# An antibody interface with B0R6T4, residue by residue

A loop tryptophan stands out in the largely polar site that this antibody Fv faces on its target, the protein with UniProt accession B0R6T4. Elsewhere in the site lie acidic loops, a histidine and an arginine-rich helix. All structures and outcomes described here are model predictions, and none comes from experiment.

Target sequence: MARFGVDEAGKGPVLGSMFAAAVAGDPAAVPDGVADSKRLSADRRAELDDRVRASMRVGVAEVPVDRIDDPETDMNTLTVAAQADALGRVVADGMAGYVDAGDVNEQRFGRRVANRVAADVAVTAEHGADDEYDLVAAASIVAKVARDAHVDALAAAFDADIGSGYPSDSTTREFLAAYVREHGELPECARASWQTSRDALGAAEQSALDEF

Starting design: VH: EVQLVESGGGLVKPGGSLRLSCAASSWDFSDAWMSWVRQAPGKGLEWVGRIKSKYETETTDYAAPVQGRFTISRDDSKNTLYLQMNSLKTEDTAVYYCTTEWMQDSGYYFDYWGQGTLVTVSS VL: DVQMTQSPSSLSASVGDRVTITCRASQGISSALAWYQQRPGKAPNLLIWDASSLESGVPSRFSGSGSGTDFTLTISTLQPEDFATYYCQQANSFPLTFGQGTKVEIK

Backbone model:
């Protein structure tokens, strides 16, 4: 009996897009090893992603920086939209499944996802669903691999080591600082509304003033 | 399941200070917008102020009666919301609730509430 | 600031009665209105948001209607657990403001 799982990756980074992924099919067809997703190397995740895509229906949705920086929305609403977008690519009427809850209120989150999907689906949202359901764990892997590929493409485009794109990554902060120092503005891949971006701009302004 | 527990209430003299805490047992606390709402004994509900999540740079807003005297902060590593109350007045006497705030379209609503902590400001 | 006025301030009713509470905003707030229930000694609970949307887990005997400035909460068949104080809240603009409350008491 076909079911679905949905998750997202890249909600917290200062660089680049957020991604949601949906995986649909027979739960018995989920590749072995998805349940250990938190302990996987990048190479192992890529291998499992290939196997998931070979045996399951997969949908992916991207939320780019300019949408993330839009002051008229919020990250929880964008997460709903991304999950619904990804899910809508793979489901049909009458399907049921689990999504990883991206908001404090699980029931509201699930209802909002279901309401944005054209097909008539039964959505159950739970915190930590990727720990409990293999289809959600598979979706988590697909979303992370999509995010990883996106970061690799950004690094290539800037001809630079940009790190993981997370604020806690010193390579990411060093890239931001250097770029702002050289160009006087944030790189297009930076989420301007994030505190890390504002700090990089502020630090560059102070350094310029100190030289006088 | 989300649980919110306020603490730090008590008796304080006018002009004094008090810090309230709200402990959250939600693993998604860092994603939540949070508000403080108060209720004077025998009276209705009054919004005090709010703090957005880290994604909105923890932007704060305050009701006029508390502006400049109260400060809302959060420590996501401890899943804790704070209300620092300075220059307290007798009209600040109330039960203080922490609550989760959420937005849809143009509306702002409160879905999870703590049980409240009583602050009494009296000589 | 948007002022919210509830009517009546209190009412007495019997189990099984239909109860209607009104809320008026001092300016238009579209449909951005919530209703809360507060039982004695307890925190408020969200009943209705966006004027008419029922919160998950709230019994279907509760309903809301209205837009603009005039809003109504209806309890179709009052139950023993419904004796409480009810508050409306305008959700349109800050500061978020509440009505003064309507106490529903047993007759």

Numbering is sequential along each chain and follows no antibody scheme. At the start, that tryptophan, target Trp194, lies against heavy-chain Tyr55 and Thr57, while heavy-chain Asp31 and Asp111 form salt bridges with target Lys11 and Arg108, respectively. Each step modifies the current lead, the best design so far, and is judged against it.

## The arginine-rich helix and its adjoining loop

The first substitution, light-chain W49D, replaces a framework tryptophan that has no stable target contact. It is predicted to be neutral for binding, and the starting design remains the current lead. The aspartate only grazes target Arg111, probably too loosely for their opposite charges to help.

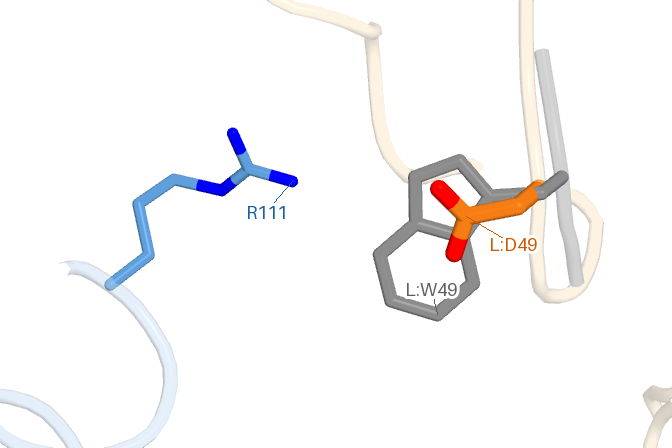
Light-chain W49D is shown near target Arg111, with the old side chain gray, the new one orange and the target blue. Only one of the repeated predictions is pictured each time, with dashes for its possible hydrogen bonds; a bond that most other predictions lack is treated as absent in the text.

Heavy-chain Y112L replaces a CDR-H3 tyrosine resting on target Val104 and Asn105. Grafting it onto the current lead greatly loosens the predicted grip, and it is dropped. The variant cannot be placed on the target with confidence, so its contacts offer no explanation.

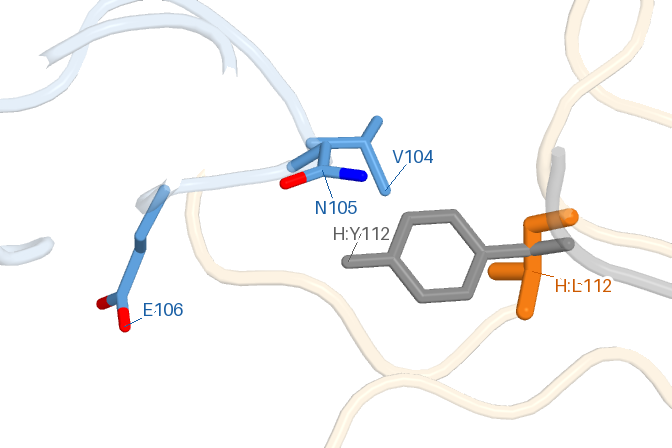
Heavy-chain Y112L is shown with target Val104, Asn105 and Glu106.

Heavy-chain Q104E alters a CDR-H3 glutamine that just reaches target Arg112. With this substitution the antibody is expected to bind far more strongly, and it becomes the current lead. The glutamate forms salt bridges with target Arg111 and Arg112 and lies against the latter, while light-chain Trp49 now meets target Arg111. Since glutamine and glutamate are nearly the same shape, the complementary charge is the likely cause.

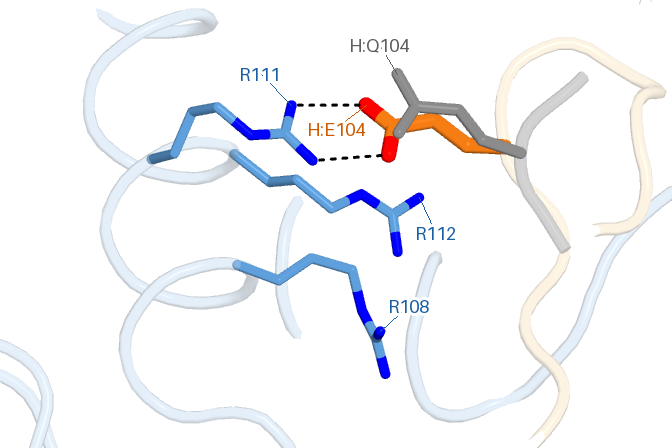
Heavy-chain Q104E is shown with target Arg108, Arg111 and Arg112.

Light-chain S56Q lengthens a CDR-L2 residue in glancing contact with target Gln107. Its computed effect on binding is neutral, so serine stays. The longer side chain still only brushes the same residue, suggesting a peripheral position.

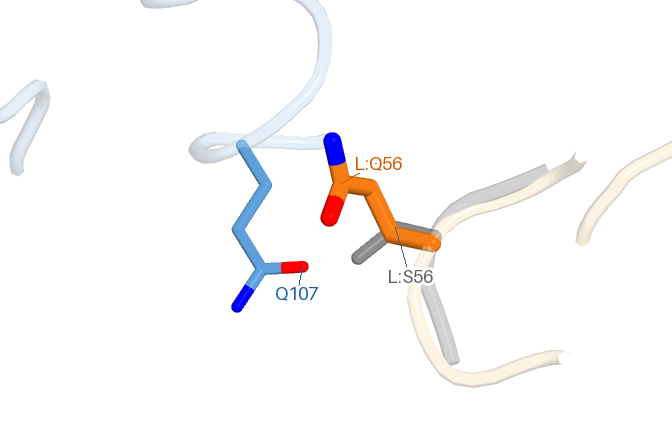
Light-chain S56Q is shown with target Gln107.

## Around target Asp74 and Met75

Heavy-chain E56N replaces a CDR-H2 glutamate that hydrogen-bonds to the backbone of target Met75, close to the like charge of target Asp74. This step sharply weakens the modelled grip and is not kept. The asparagine hydrogen-bonds to the target backbone at Ile68 and Met75, makes a backbone hydrogen bond with target Ser193, and touches target Asp74, Met75 and Trp194. Neighbouring heavy-chain Tyr55, however, loses its packing against target Lys11 and Met75, which may outweigh these gains.

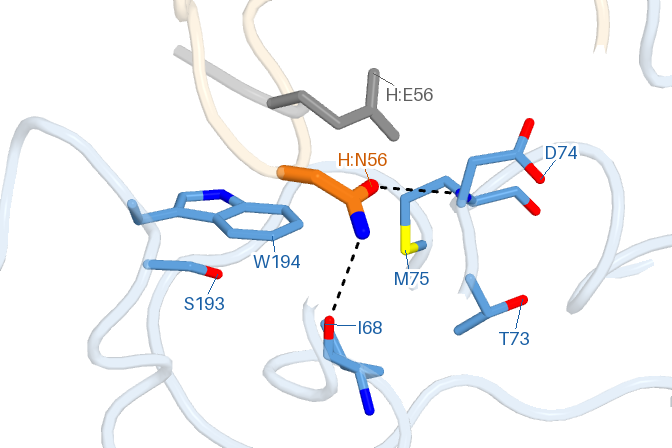
Heavy-chain E56N is shown with target Ile68, Thr73, Asp74, Met75, Ser193 and Trp194.

Heavy-chain M103Y replaces a CDR-H3 methionine lying on target Thr73 and Asp74. The variant is expected to bind about as strongly, and the current lead stands. The tyrosine merely skims target Asp74, Thr77 and Arg112, so the methionine's packing appears dispensable.

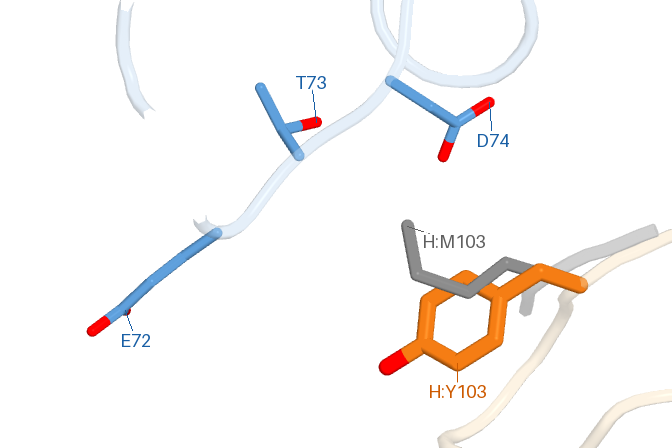
Heavy-chain M103Y is shown with target Glu72, Thr73 and Asp74.

Heavy-chain E56D shortens the glutamate beside target Asp74 and Met75 by one carbon. It is predicted to benefit binding and is carried forward. The aspartate keeps the bond to the target Met75 backbone and now packs against target Asp74, while heavy-chain Thr57 trades contacts with target Gln195 and Arg198 for one with Ser193. A closer fit may help, but length alone cannot be the reason, since asparagine is equally short. The contacts do not explain why an acid is preferred beside another acid.

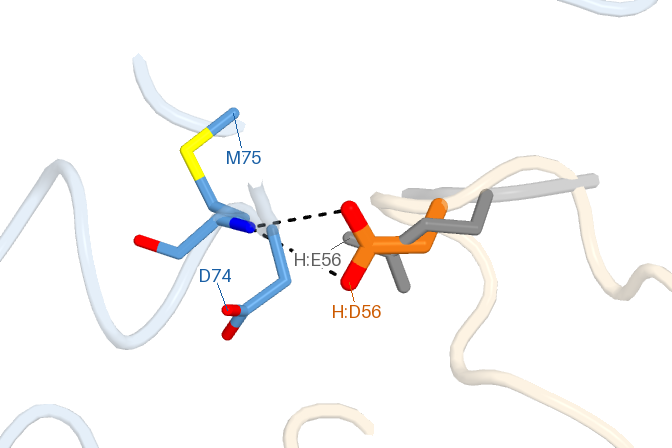
Heavy-chain E56D is shown with target Asp74 and Met75.

## The His127 loop of the target and the heavy-chain CDRs

Heavy-chain D28T replaces a CDR-H1 aspartate that touches and hydrogen-bonds to target His127. It leaves the predicted grip essentially unchanged and is set aside. The threonine makes only marginal contact with target Asp103, Val104 and His127, implying that the hydrogen bond contributes little.

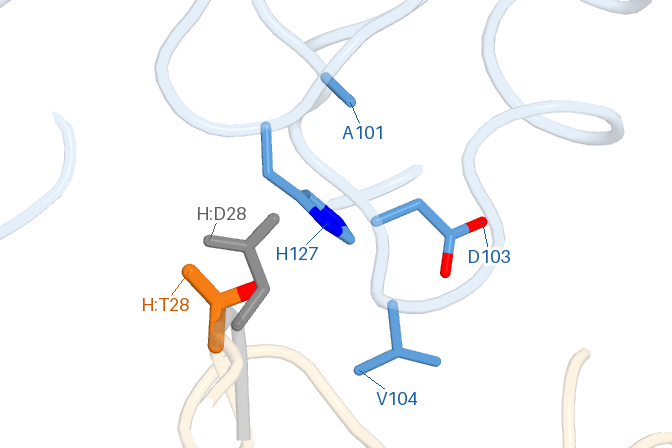
Heavy-chain D28T is shown with target Ala101, Asp103, Val104 and His127.

Heavy-chain D28N/E104W changes both that aspartate and the glutamate bridging target Arg111 and Arg112. So altered, the antibody is expected to bind far less strongly, and the pair is dropped. The asparagine bonds to the backbone of target Ala101 and touches target Val104 and His127. The tryptophan lies against target Arg112 but cannot form salt bridges. Their loss is the likeliest cause, although this step does not separate the two substitutions.

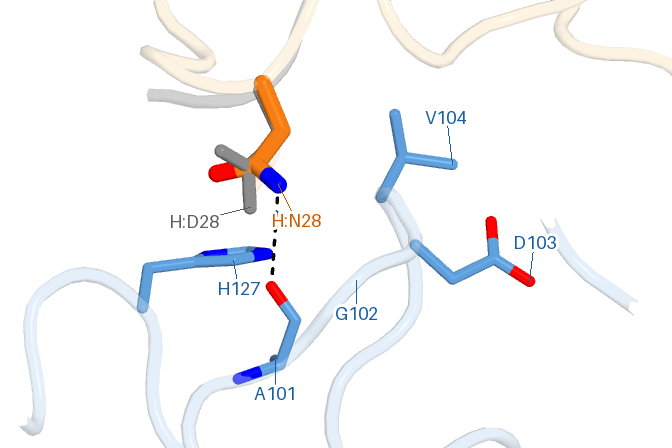
Heavy-chain D28N is shown with target Ala101, Gly102, Asp103, Val104 and His127.

Heavy-chain D28Q/Y55L changes the same partner of target His127 along with the CDR-H2 tyrosine covering target Lys11, Gly12 and Met75. The pair is modelled as neutral for binding and is not adopted. The glutamine still touches target His127, and the leucine retains target Lys11 and Met75, so aliphatic packing may suffice there.

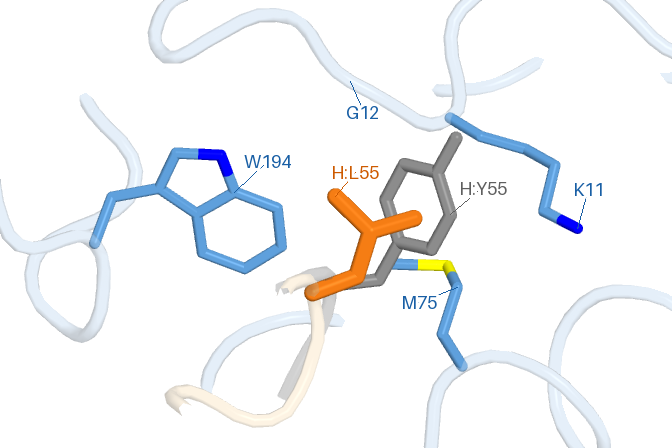
Heavy-chain Y55L is shown with target Lys11, Gly12, Met75 and Trp194.

Heavy-chain D28S/M103R replaces the aspartate at target His127 and the methionine on target Thr73 and Asp74. Grafting both onto the current lead slightly tightens its predicted grip, and both are kept. The serine preserves the hydrogen bond to target His127, and the arginine bonds to the backbone of target Glu72. A positive charge plausibly suits this acidic loop, but neither substitution can be credited alone.

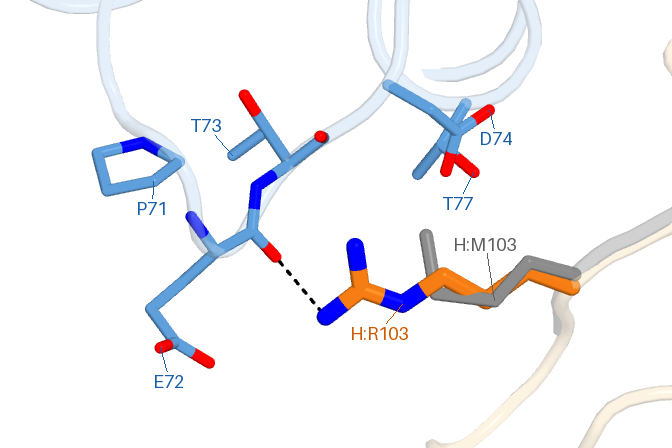
Heavy-chain M103R is shown with target Pro71, Glu72, Thr73, Asp74 and Thr77.

## Between target Val104 and His127

Heavy-chain Y112N removes the ring resting on target Val104 and Asn105. The variant is expected to bind slightly less strongly, so tyrosine stays. The asparagine finds no lasting contact, and heavy-chain Trp27 and Ser28 lose their hold on target His127. Together with the leucine variant, this suggests that the ring helps seat the antibody, though it is unclear why leucine costs so much more in its earlier background.

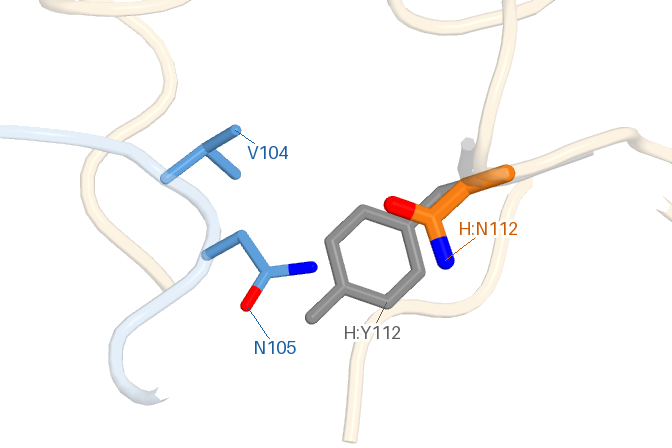
Heavy-chain Y112N is shown with target Val104 and Asn105.

Heavy-chain W27Y exchanges the CDR-H1 aromatic lying on target His127 and Gly128. It is predicted to be neutral for binding, and tryptophan is retained. The tyrosine covers the same residues, so a smaller ring seems sufficient.

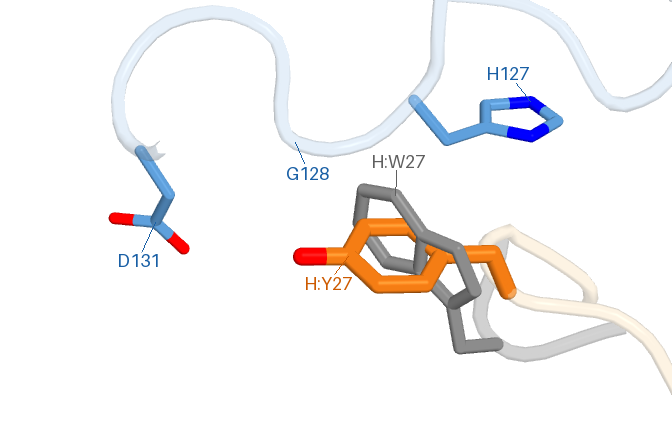
Heavy-chain W27Y is shown with target His127, Gly128 and Asp131.

Heavy-chain S28N replaces the serine hydrogen-bonded to target His127. The computed grip stays about the same, and the current lead is unchanged. The asparagine keeps that bond, adds one to the backbone of target Asp103, and packs against target Val104 and His127. These gains may simply offset the cost of taking a polar group out of water.

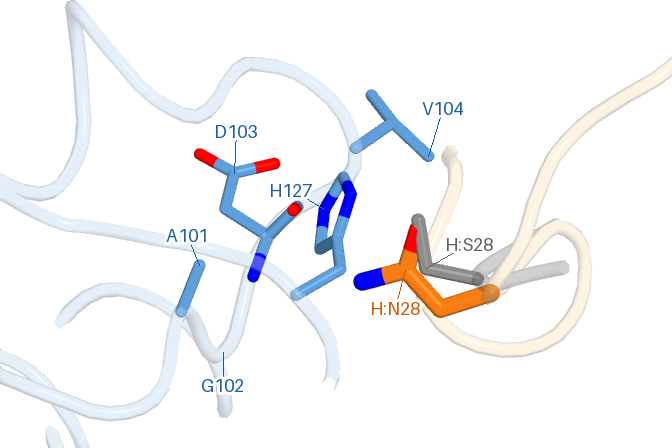
Heavy-chain S28N is shown with target Ala101, Gly102, Asp103, Val104 and His127.

## The whole interface

The best design carries heavy-chain D28S/E56D/M103R/Q104E. It is predicted to bind far better than the start, with a confidently modelled interface.

Final design: VH: EVQLVESGGGLVKPGGSLRLSCAASSWSFSDAWMSWVRQAPGKGLEWVGRIKSKYDTETTDYAAPVQGRFTISRDDSKNTLYLQMNSLKTEDTAVYYCTTEWREDSGYYFDYWGQGTLVTVSS VL: DVQMTQSPSSLSASVGDRVTITCRASQGISSALAWYQQRPGKAPNLLIWDASSLESGVPSRFSGSGSGTDFTLTISTLQPEDFATYYCQQANSFPLTFGQGTKVEIK

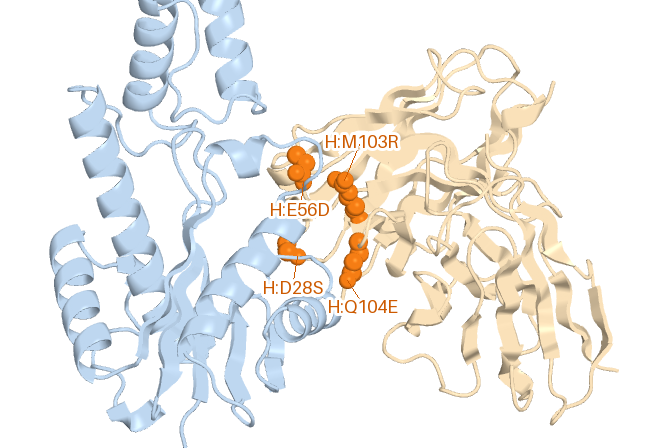
The final complex is shown with the target pale blue, the antibody pale orange and the side chains of heavy-chain D28S/E56D/M103R/Q104E as orange spheres.

The predictions most clearly favor glutamate at heavy-chain 104, facing target Arg111 and Arg112, and an acid, preferably aspartate, at heavy-chain 56 beside target Met75. They also favor heavy-chain Tyr112 over target Val104 and Asn105 and, slightly, heavy-chain Ser28 and Arg103 as a pair. The salt bridges of heavy-chain Asp31 and Asp111 persist, as does the packing of heavy-chain Trp33 and Trp102 on target Asp74 and Arg108, although no step tests them.

The modelled interface tolerates either tryptophan or tyrosine at heavy-chain 27, several polar residues at heavy-chain 28 and, alongside D28Q, leucine at heavy-chain 55. Neither light-chain substitution makes an appreciable difference. The predictions argue against removing the charge at heavy-chain 56 or 104, against giving up the ring at heavy-chain 112, and against choosing a residue merely because it makes more contacts.